Designing a Minibinder for a Burkholderiales Acyl Carrier Protein

A phenylalanine stands beside an arginine near the start of this acyl carrier protein from Burkholderiales, at one end of a largely helical site lined with leucines and alanines. The binder is a three-helix protein of 71 residues. All structures and binding effects described here are computed, and none has been tested by experiment.

Target sequence: MRPRLFREDQQLLALAALRVDDSICEFAREFDCRKVDTWIIRAVYEQLQMRLRHLHPAFPVRADDRLKEDLFLDDDDLEMDLVHEIEERTGRSLKDFSANPCRGKVVTVSDLVLFFQAQPKAESAT

Starting binder: SPREALKEGALRVIEEGKAEIAELEAAGEDTSELRELVAQLEFLVKSVNHPDFKYIFREAQKGKKFKVFSQ

Predicted complex (target, then binder):
């Protein structure tokens, strides 16, 4: 194991220790549930936990975590798997995001939630 | 439980870190940073079941960062 990868794992475990009492409830409180679909909040939280399950089966994610800098998810994790799983779970289409105000600005977990909130639900083209 | 999950993850990473330390030492490489990271995880494992774990761990993280002069 390279020291850099070990450092990332140690940093994530230390972060989880500081958040040992956190649950999805603490995460959800960061959003106005009248404006943000709770299904999107849950899908993002749970899919991020799935990506981190090699270290912790239920990693206590927070809304202000940076996807790359704090959670160490690379572009392949984000673009190949994560966003497509969230699209599938939420029905929020990735087909066209040209009008999405979060386009090109997704850095944090909360940015990802709001990005999907701004996407239309998938529908038939007929 | 959250505390047992944290302990299990930490123990796995400790084992991997110790194996890497052994390889690097055999090659004559510096291991001081990696040993410090392993020590932090070992403290996590020792303290994870303490009733005040969160507070104790947070204070230990602070002390480690600012003990340059006392080491």
């Amino acid at each position: 194991m390279r020291p850099r990868l070990f450092r990332e794992d140690q940093q994530l475990l230390a972060l989880a220790a500081l958040r040992v009492d956190d649950s999805i409830c603490e995460f959800a409180r960061e959003f106005d549930c009248r404006k943000v679909d709770t299904w999107i909040i849950r899908a993002v939280y749970e899919q991020l936990q799935m990506r981190l399950r090699h270290l912790h089966p239920a990693f206590p994610v927070r809304a202000d975590d940076r996807l790359k800098e704090d959670l160490f998810l690379d572009d392949d994790d984000l673009e190949m798997d994560l966003v497509h799983e969230i699209e599938e779970r939420t029905g929020r289409s990735l087909k066209d995001f040209s009008a999405n105000p979060c386009r090109g600005k997704v850095v944090t977990v909360s940015d990802l939630v709001l990005f999907f909130q701004a996407q239309p639900k998938a529908e038939s083209a007929t | 439980s959250p505390r047992e999950a944290l302990k299990e993850g930490a123990l796995r990473v400790i084992e991997e870190g110790k194996a890497e330390i052994a390889e690097l030492e055999a090659a004559g490489e510096d291991t001081s940073e990696l040993r410090e990271l392993v020590a932090q995880l070992e403290f996590l494992v020792k303290s994870v079941n303490h009733p005040d774990f969160k507070y104790i761990f947070r204070e230990a993280q602070k002390g480690k960062k600012f003990k340059v002069f006392s080491q």

Each design is made from, and compared with, the best one so far, called the parent. Edited positions always belong to the binder.

1. Computationally, the binder carrying aspartate in place of Leu34 binds more favorably than the parent. The leucine, in the second helix, packs against target Phe6. Aspartate keeps that contact and adds salt bridges to target Arg4 and Arg7, so charge pairing probably explains the gain. This design becomes the parent.

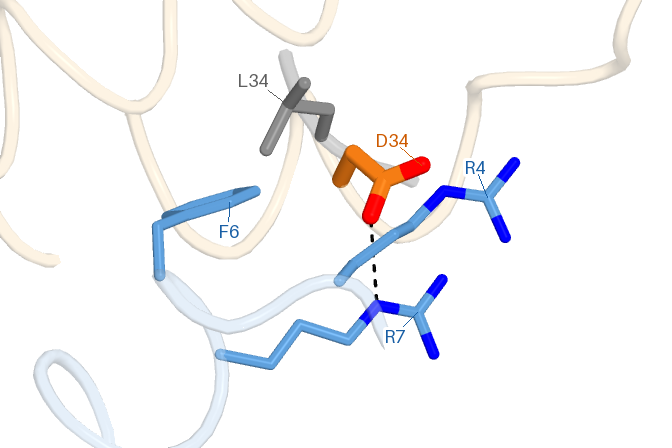
Aspartate in place of Leu34 with target Arg4, Phe6 and Arg7, showing the old side chain in gray, the new in orange and the target in blue. Throughout, dashed lines are the polar contacts of just the one model drawn; only those that persist from model to model count as bonds in the text.

2. Incorporating alanine in place of Gly9 and methionine in place of Leu44 is predicted to boost affinity. Gly9, in the first helix, only grazes the target, whereas alanine rests on target Leu13. Leu44 touches target Ala17, and the longer methionine reaches Leu13 too. Better burial of that leucine may outweigh losses elsewhere, including a hydrogen bond from binder Arg12, though neither edit can be credited alone. Both are carried forward.

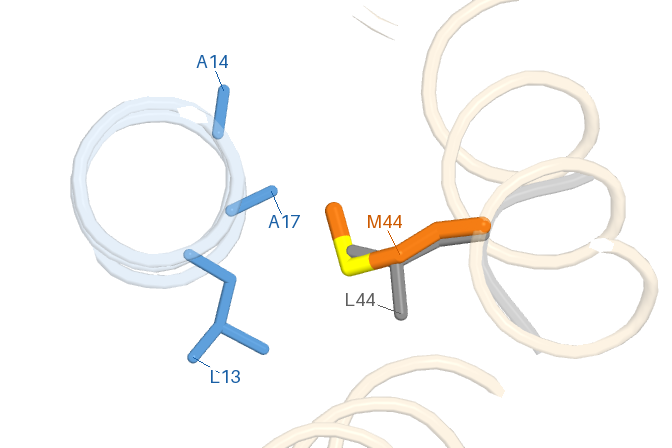
Methionine in place of Leu44, with target Leu13, Ala14 and Ala17.

3. What leucine in place of Gln61 produces is essentially unaltered binding in the model. The glutamine, in the third helix, hardly meets target Ala14, while leucine lies against target Leu18. Binder Phe57 and Arg58 already touch Leu18, so further cover may add little. The parent stands.

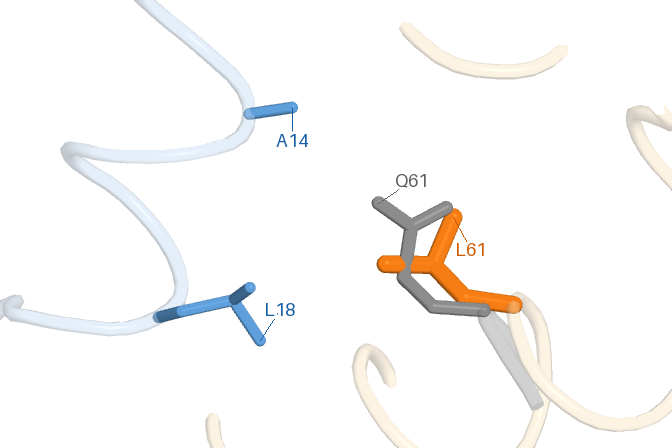
Leucine in place of Gln61, with target Ala14 and Leu18.

4. Aspartate in place of Glu20, together with tyrosine in place of Phe53, renders the modeled binder much less sticky toward the target. Position 20 shifts from target Pro3 to Phe6, and binder Leu37 loses its contact with that ring. Tyrosine keeps target Ala17 but gives up Val20. Either a carboxylate beside Phe6 or a hydroxyl on the nonpolar patch could be costly, and the pair is discarded.

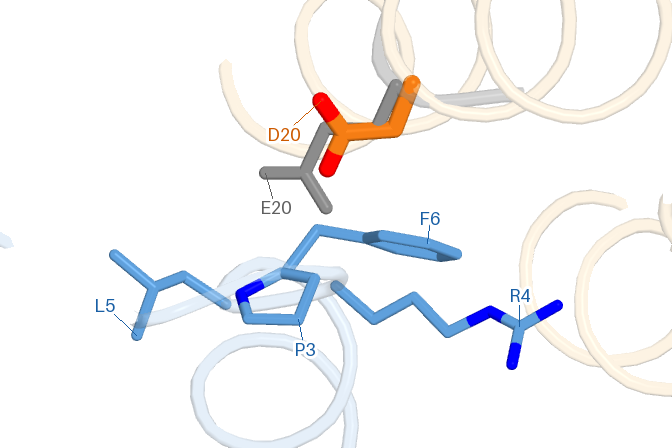
Aspartate in place of Glu20, with target Pro3, Arg4, Leu5 and Phe6.

5. With valine in place of Met44, the computed binding is far less favorable than the parent's. Methionine spans target Leu13 and Ala17, but valine only brushes Ala17. The short, branched side chain probably leaves a gap in the middle of the interface, and it also suits a helix less well. Methionine stays.

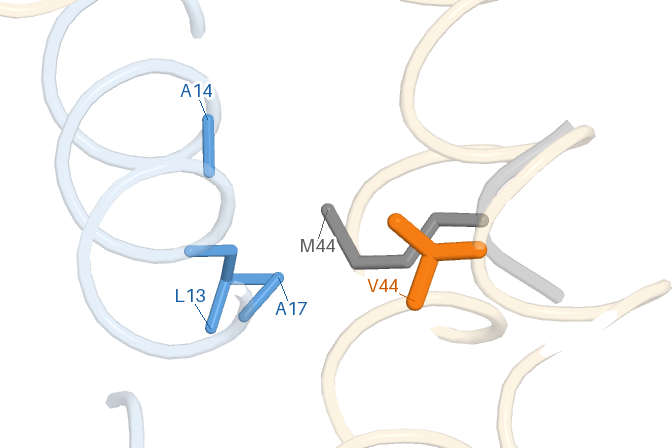
Valine in place of Met44, with target Leu13, Ala14 and Ala17.

6. Incorporating lysine in place of Ala10 and leucine in place of Phe57 is expected to reduce affinity sharply. In the parent, Ala10 sits just within reach of target Leu13, and Phe57 covers target Ala14, Ala17 and Leu18. The variant cannot be placed reliably on the target, so its contacts are unknown. A long, charged lysine might fit poorly near Leu13, but the edits are not separated here. Neither is kept.

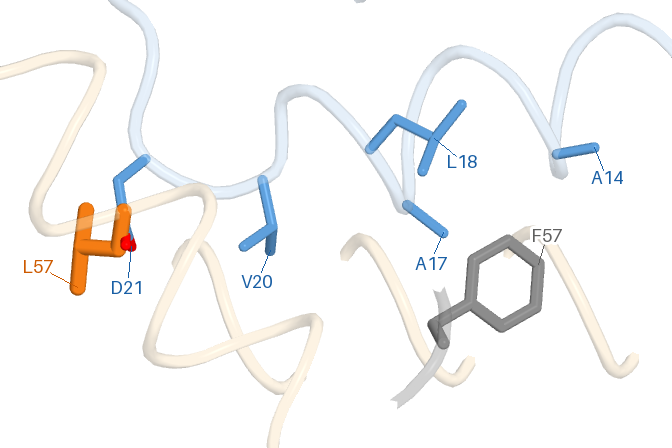
Leucine in place of Phe57, laid onto the parent's pose, with target Ala14, Ala17, Leu18, Val20 and Asp21.

7. Phenylalanine in place of Pro2, with valine in place of Leu41, produces weaker predicted binding. Proline scarcely reaches target Val20, whereas phenylalanine contacts target Ala16, Val20, His56 and Pro60 and hydrogen-bonds to His56 through its backbone. Meanwhile, valine retains target Gln10 but loses Leu13, from which binder Ala9 also withdraws. New contacts at the edge apparently fail to repay losses at the center. The parent is retained.

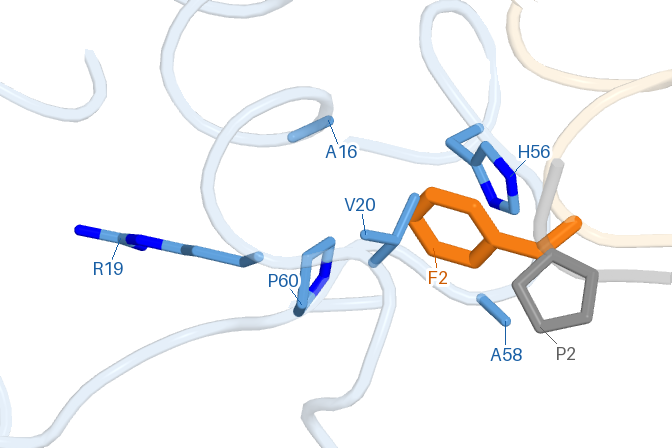
Phenylalanine in place of Pro2, with target Ala16, Arg19, Val20, His56, Ala58 and Pro60.

8. Arginine in place of Glu33 leaves the modeled binder about as sticky as before. Glutamate forms a salt bridge with target Arg7, while arginine merely lies against it. The charge reversal is tolerated, perhaps because binder Asp34 already offers Arg7 a partner. The edit is not adopted.

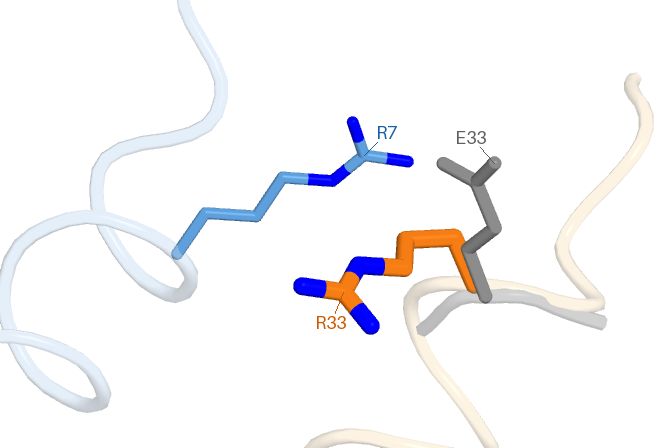
Arginine in place of Glu33, with target Arg7.

9. Computationally, the binder carrying leucine in place of Phe53 compares unfavorably with the parent. The ring bridges target Ala17 and Val20, while leucine holds only Val20. Alanine's small side chain leaves a shallow surface that a broad ring seems better able to cover. Phe53 remains.

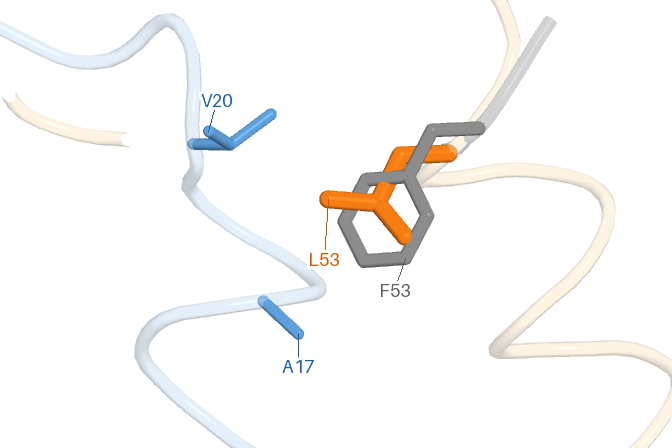
Leucine in place of Phe53, with target Ala17 and Val20.

10. Incorporating asparagine in place of Phe57 is not expected to alter affinity appreciably. The ring's packing on target Ala14, Ala17 and Leu18 dwindles to glancing contact with the last two. Binder Gln61, however, now settles against Ala14 and Leu18 and hydrogen-bonds to the Ala14 backbone, which may compensate. This tolerance casts suspicion on the lysine in design 6, without proving it responsible. The parent is unchanged.

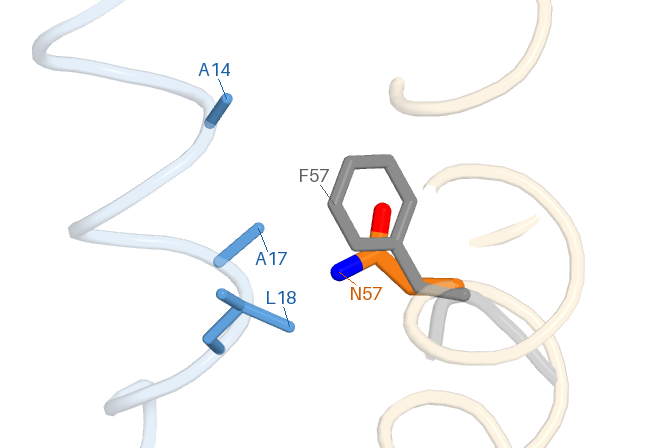
Asparagine in place of Phe57, with target Ala14, Ala17 and Leu18.

11. What glutamine in place of Lys54 produces is tighter predicted binding. Lysine, in the third helix, rests on target Val20. Glutamine keeps that contact, adds target Leu18 and hydrogen-bonds to the Leu18 backbone. Backbone groups at the end of a helix often lack partners, so a neutral amide plausibly suits this spot. This design is the new parent.

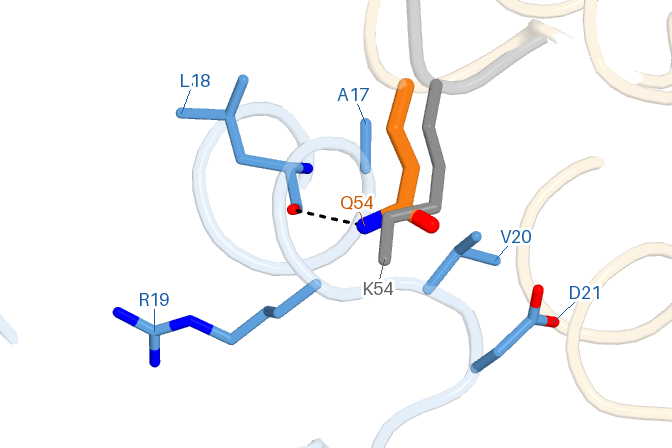
Glutamine in place of Lys54, with target Ala17, Leu18, Arg19, Val20 and Asp21.

12. Glycine in place of Leu24 and isoleucine in place of Phe57 render the binder, by prediction, about equally sticky. Neither residue at position 24 touches the target consistently. Isoleucine keeps target Ala17 and Leu18 but loses Ala14, whose backbone again finds binder Gln61. As in design 10, this neighbor may make up for the missing ring. Neither edit is carried forward.

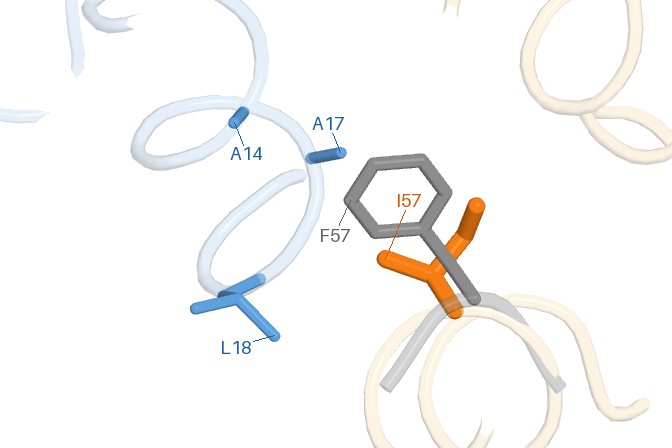
Isoleucine in place of Phe57, with target Ala14, Ala17 and Leu18.

13. The binder carrying phenylalanine in place of Leu24 and methionine in place of Leu41 is computed to bind far less favorably than the parent. Phenylalanine gains a contact with target Arg4 that Leu24 lacks, and methionine touches target Gln10 and Leu13 just as Leu41 does. The contacts do not explain the loss, and both edits are dropped.

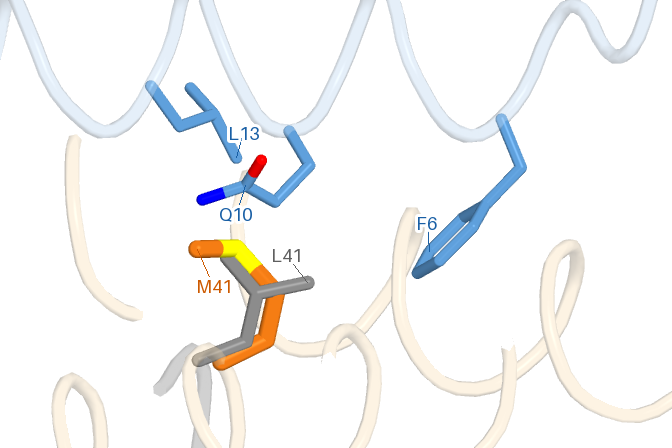
Methionine in place of Leu41, with target Phe6, Gln10 and Leu13.

14. Incorporating glutamate in place of Leu37 is predicted to reduce affinity greatly. Both residues pack against target Phe6, Arg7 and Gln10, and glutamate even adds a salt bridge to Arg7. Position 37 appears more enclosed than position 34, so stripping water from a charge here probably costs more than the bridge returns. Leucine stays.

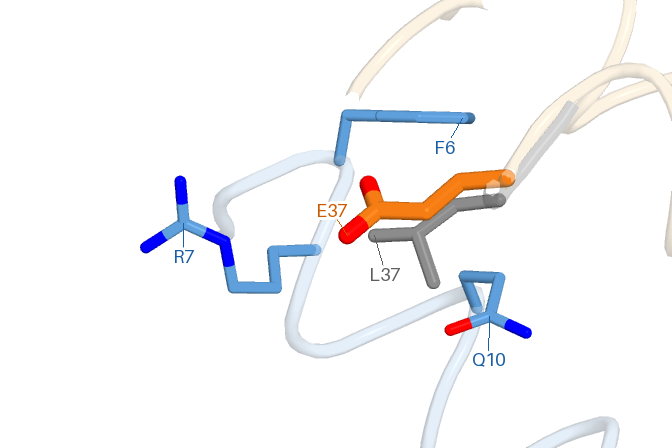
Glutamate in place of Leu37, with target Phe6, Arg7 and Gln10.

15. Alanine in place of Arg58 produces much the same computed binding. Arginine leans on target Leu18, which alanine hardly reaches. That contact seems dispensable, perhaps because binder Gln54 and Phe57 also cover Leu18 in the parent. The edit is not kept.

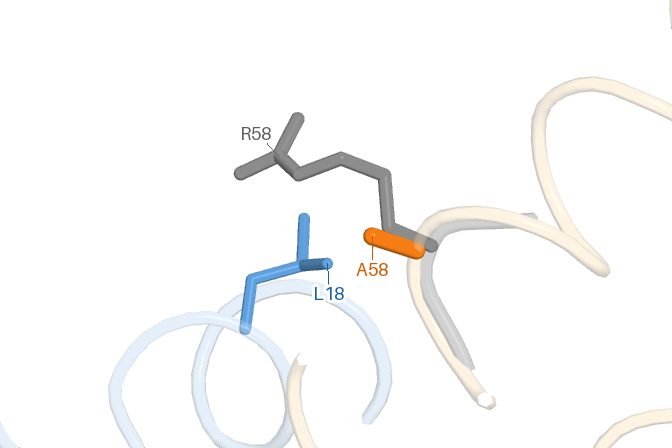
Alanine in place of Arg58, with target Leu18.

16. Tyrosine in place of Gly17, combined with threonine in place of Phe53, renders the binder far less sticky in the model. Gly17 lightly touches target Phe6 in the parent, and Phe53 covers target Ala17 and Val20. No dependable binding arrangement emerges for the variant. Tyrosine may crowd Phe6, and threonine is probably too small to replace the ring, but their shares are unknown. The parent stands.

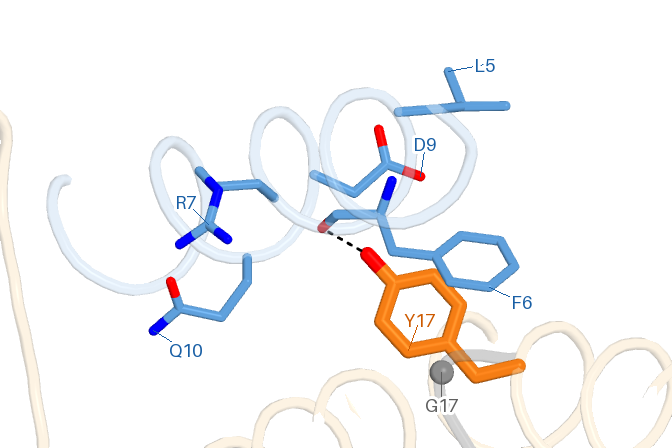
Tyrosine in place of Gly17, with target Leu5, Phe6, Arg7, Asp9 and Gln10.

The best overall is design 11, which differs from the start by Ala9, Asp34, Met44 and Gln54. It is predicted to bind far better than the starting binder, and its interface is modeled with confidence.

Final binder: SPREALKEAALRVIEEGKAEIAELEAAGEDTSEDRELVAQLEFMVKSVNHPDFQYIFREAQKGKKFKVFSQ

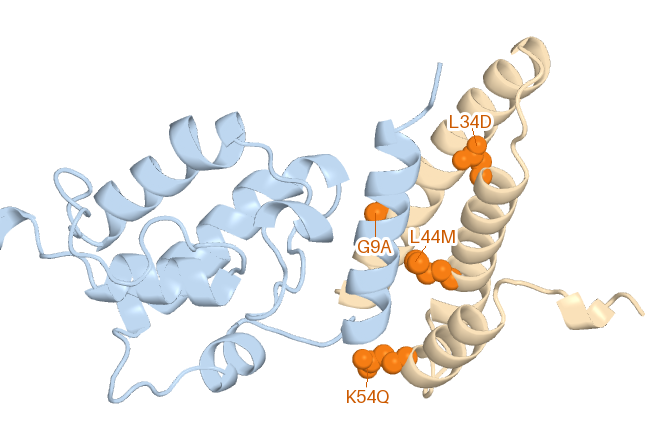
The final complex, with the target in pale blue, the binder in pale orange and the side chains that differ from the start as orange spheres.

For this target, the predictions favor a nonpolar center with polar partners at either end. Binder Val13, Leu37 and Val38 surround target Phe6, while Ala9, Leu41 and Met44 cover target Leu13. Position 44 does best with a long hydrophobic side chain, and position 53 with phenylalanine across target Ala17 and Val20. At the ends, the models favor aspartate at 34, facing target Arg7, and glutamine at 54, bonding to the backbone of target Leu18. Positions 33, 57, 58 and 61 tolerate the single edits tried.

The same predictions argue against a negative charge at 37, valine at 44 and leucine at 53. Replacing Leu41 or enlarging Ala10 or Gly17 also calls for caution, although those edits are seen only in pairs.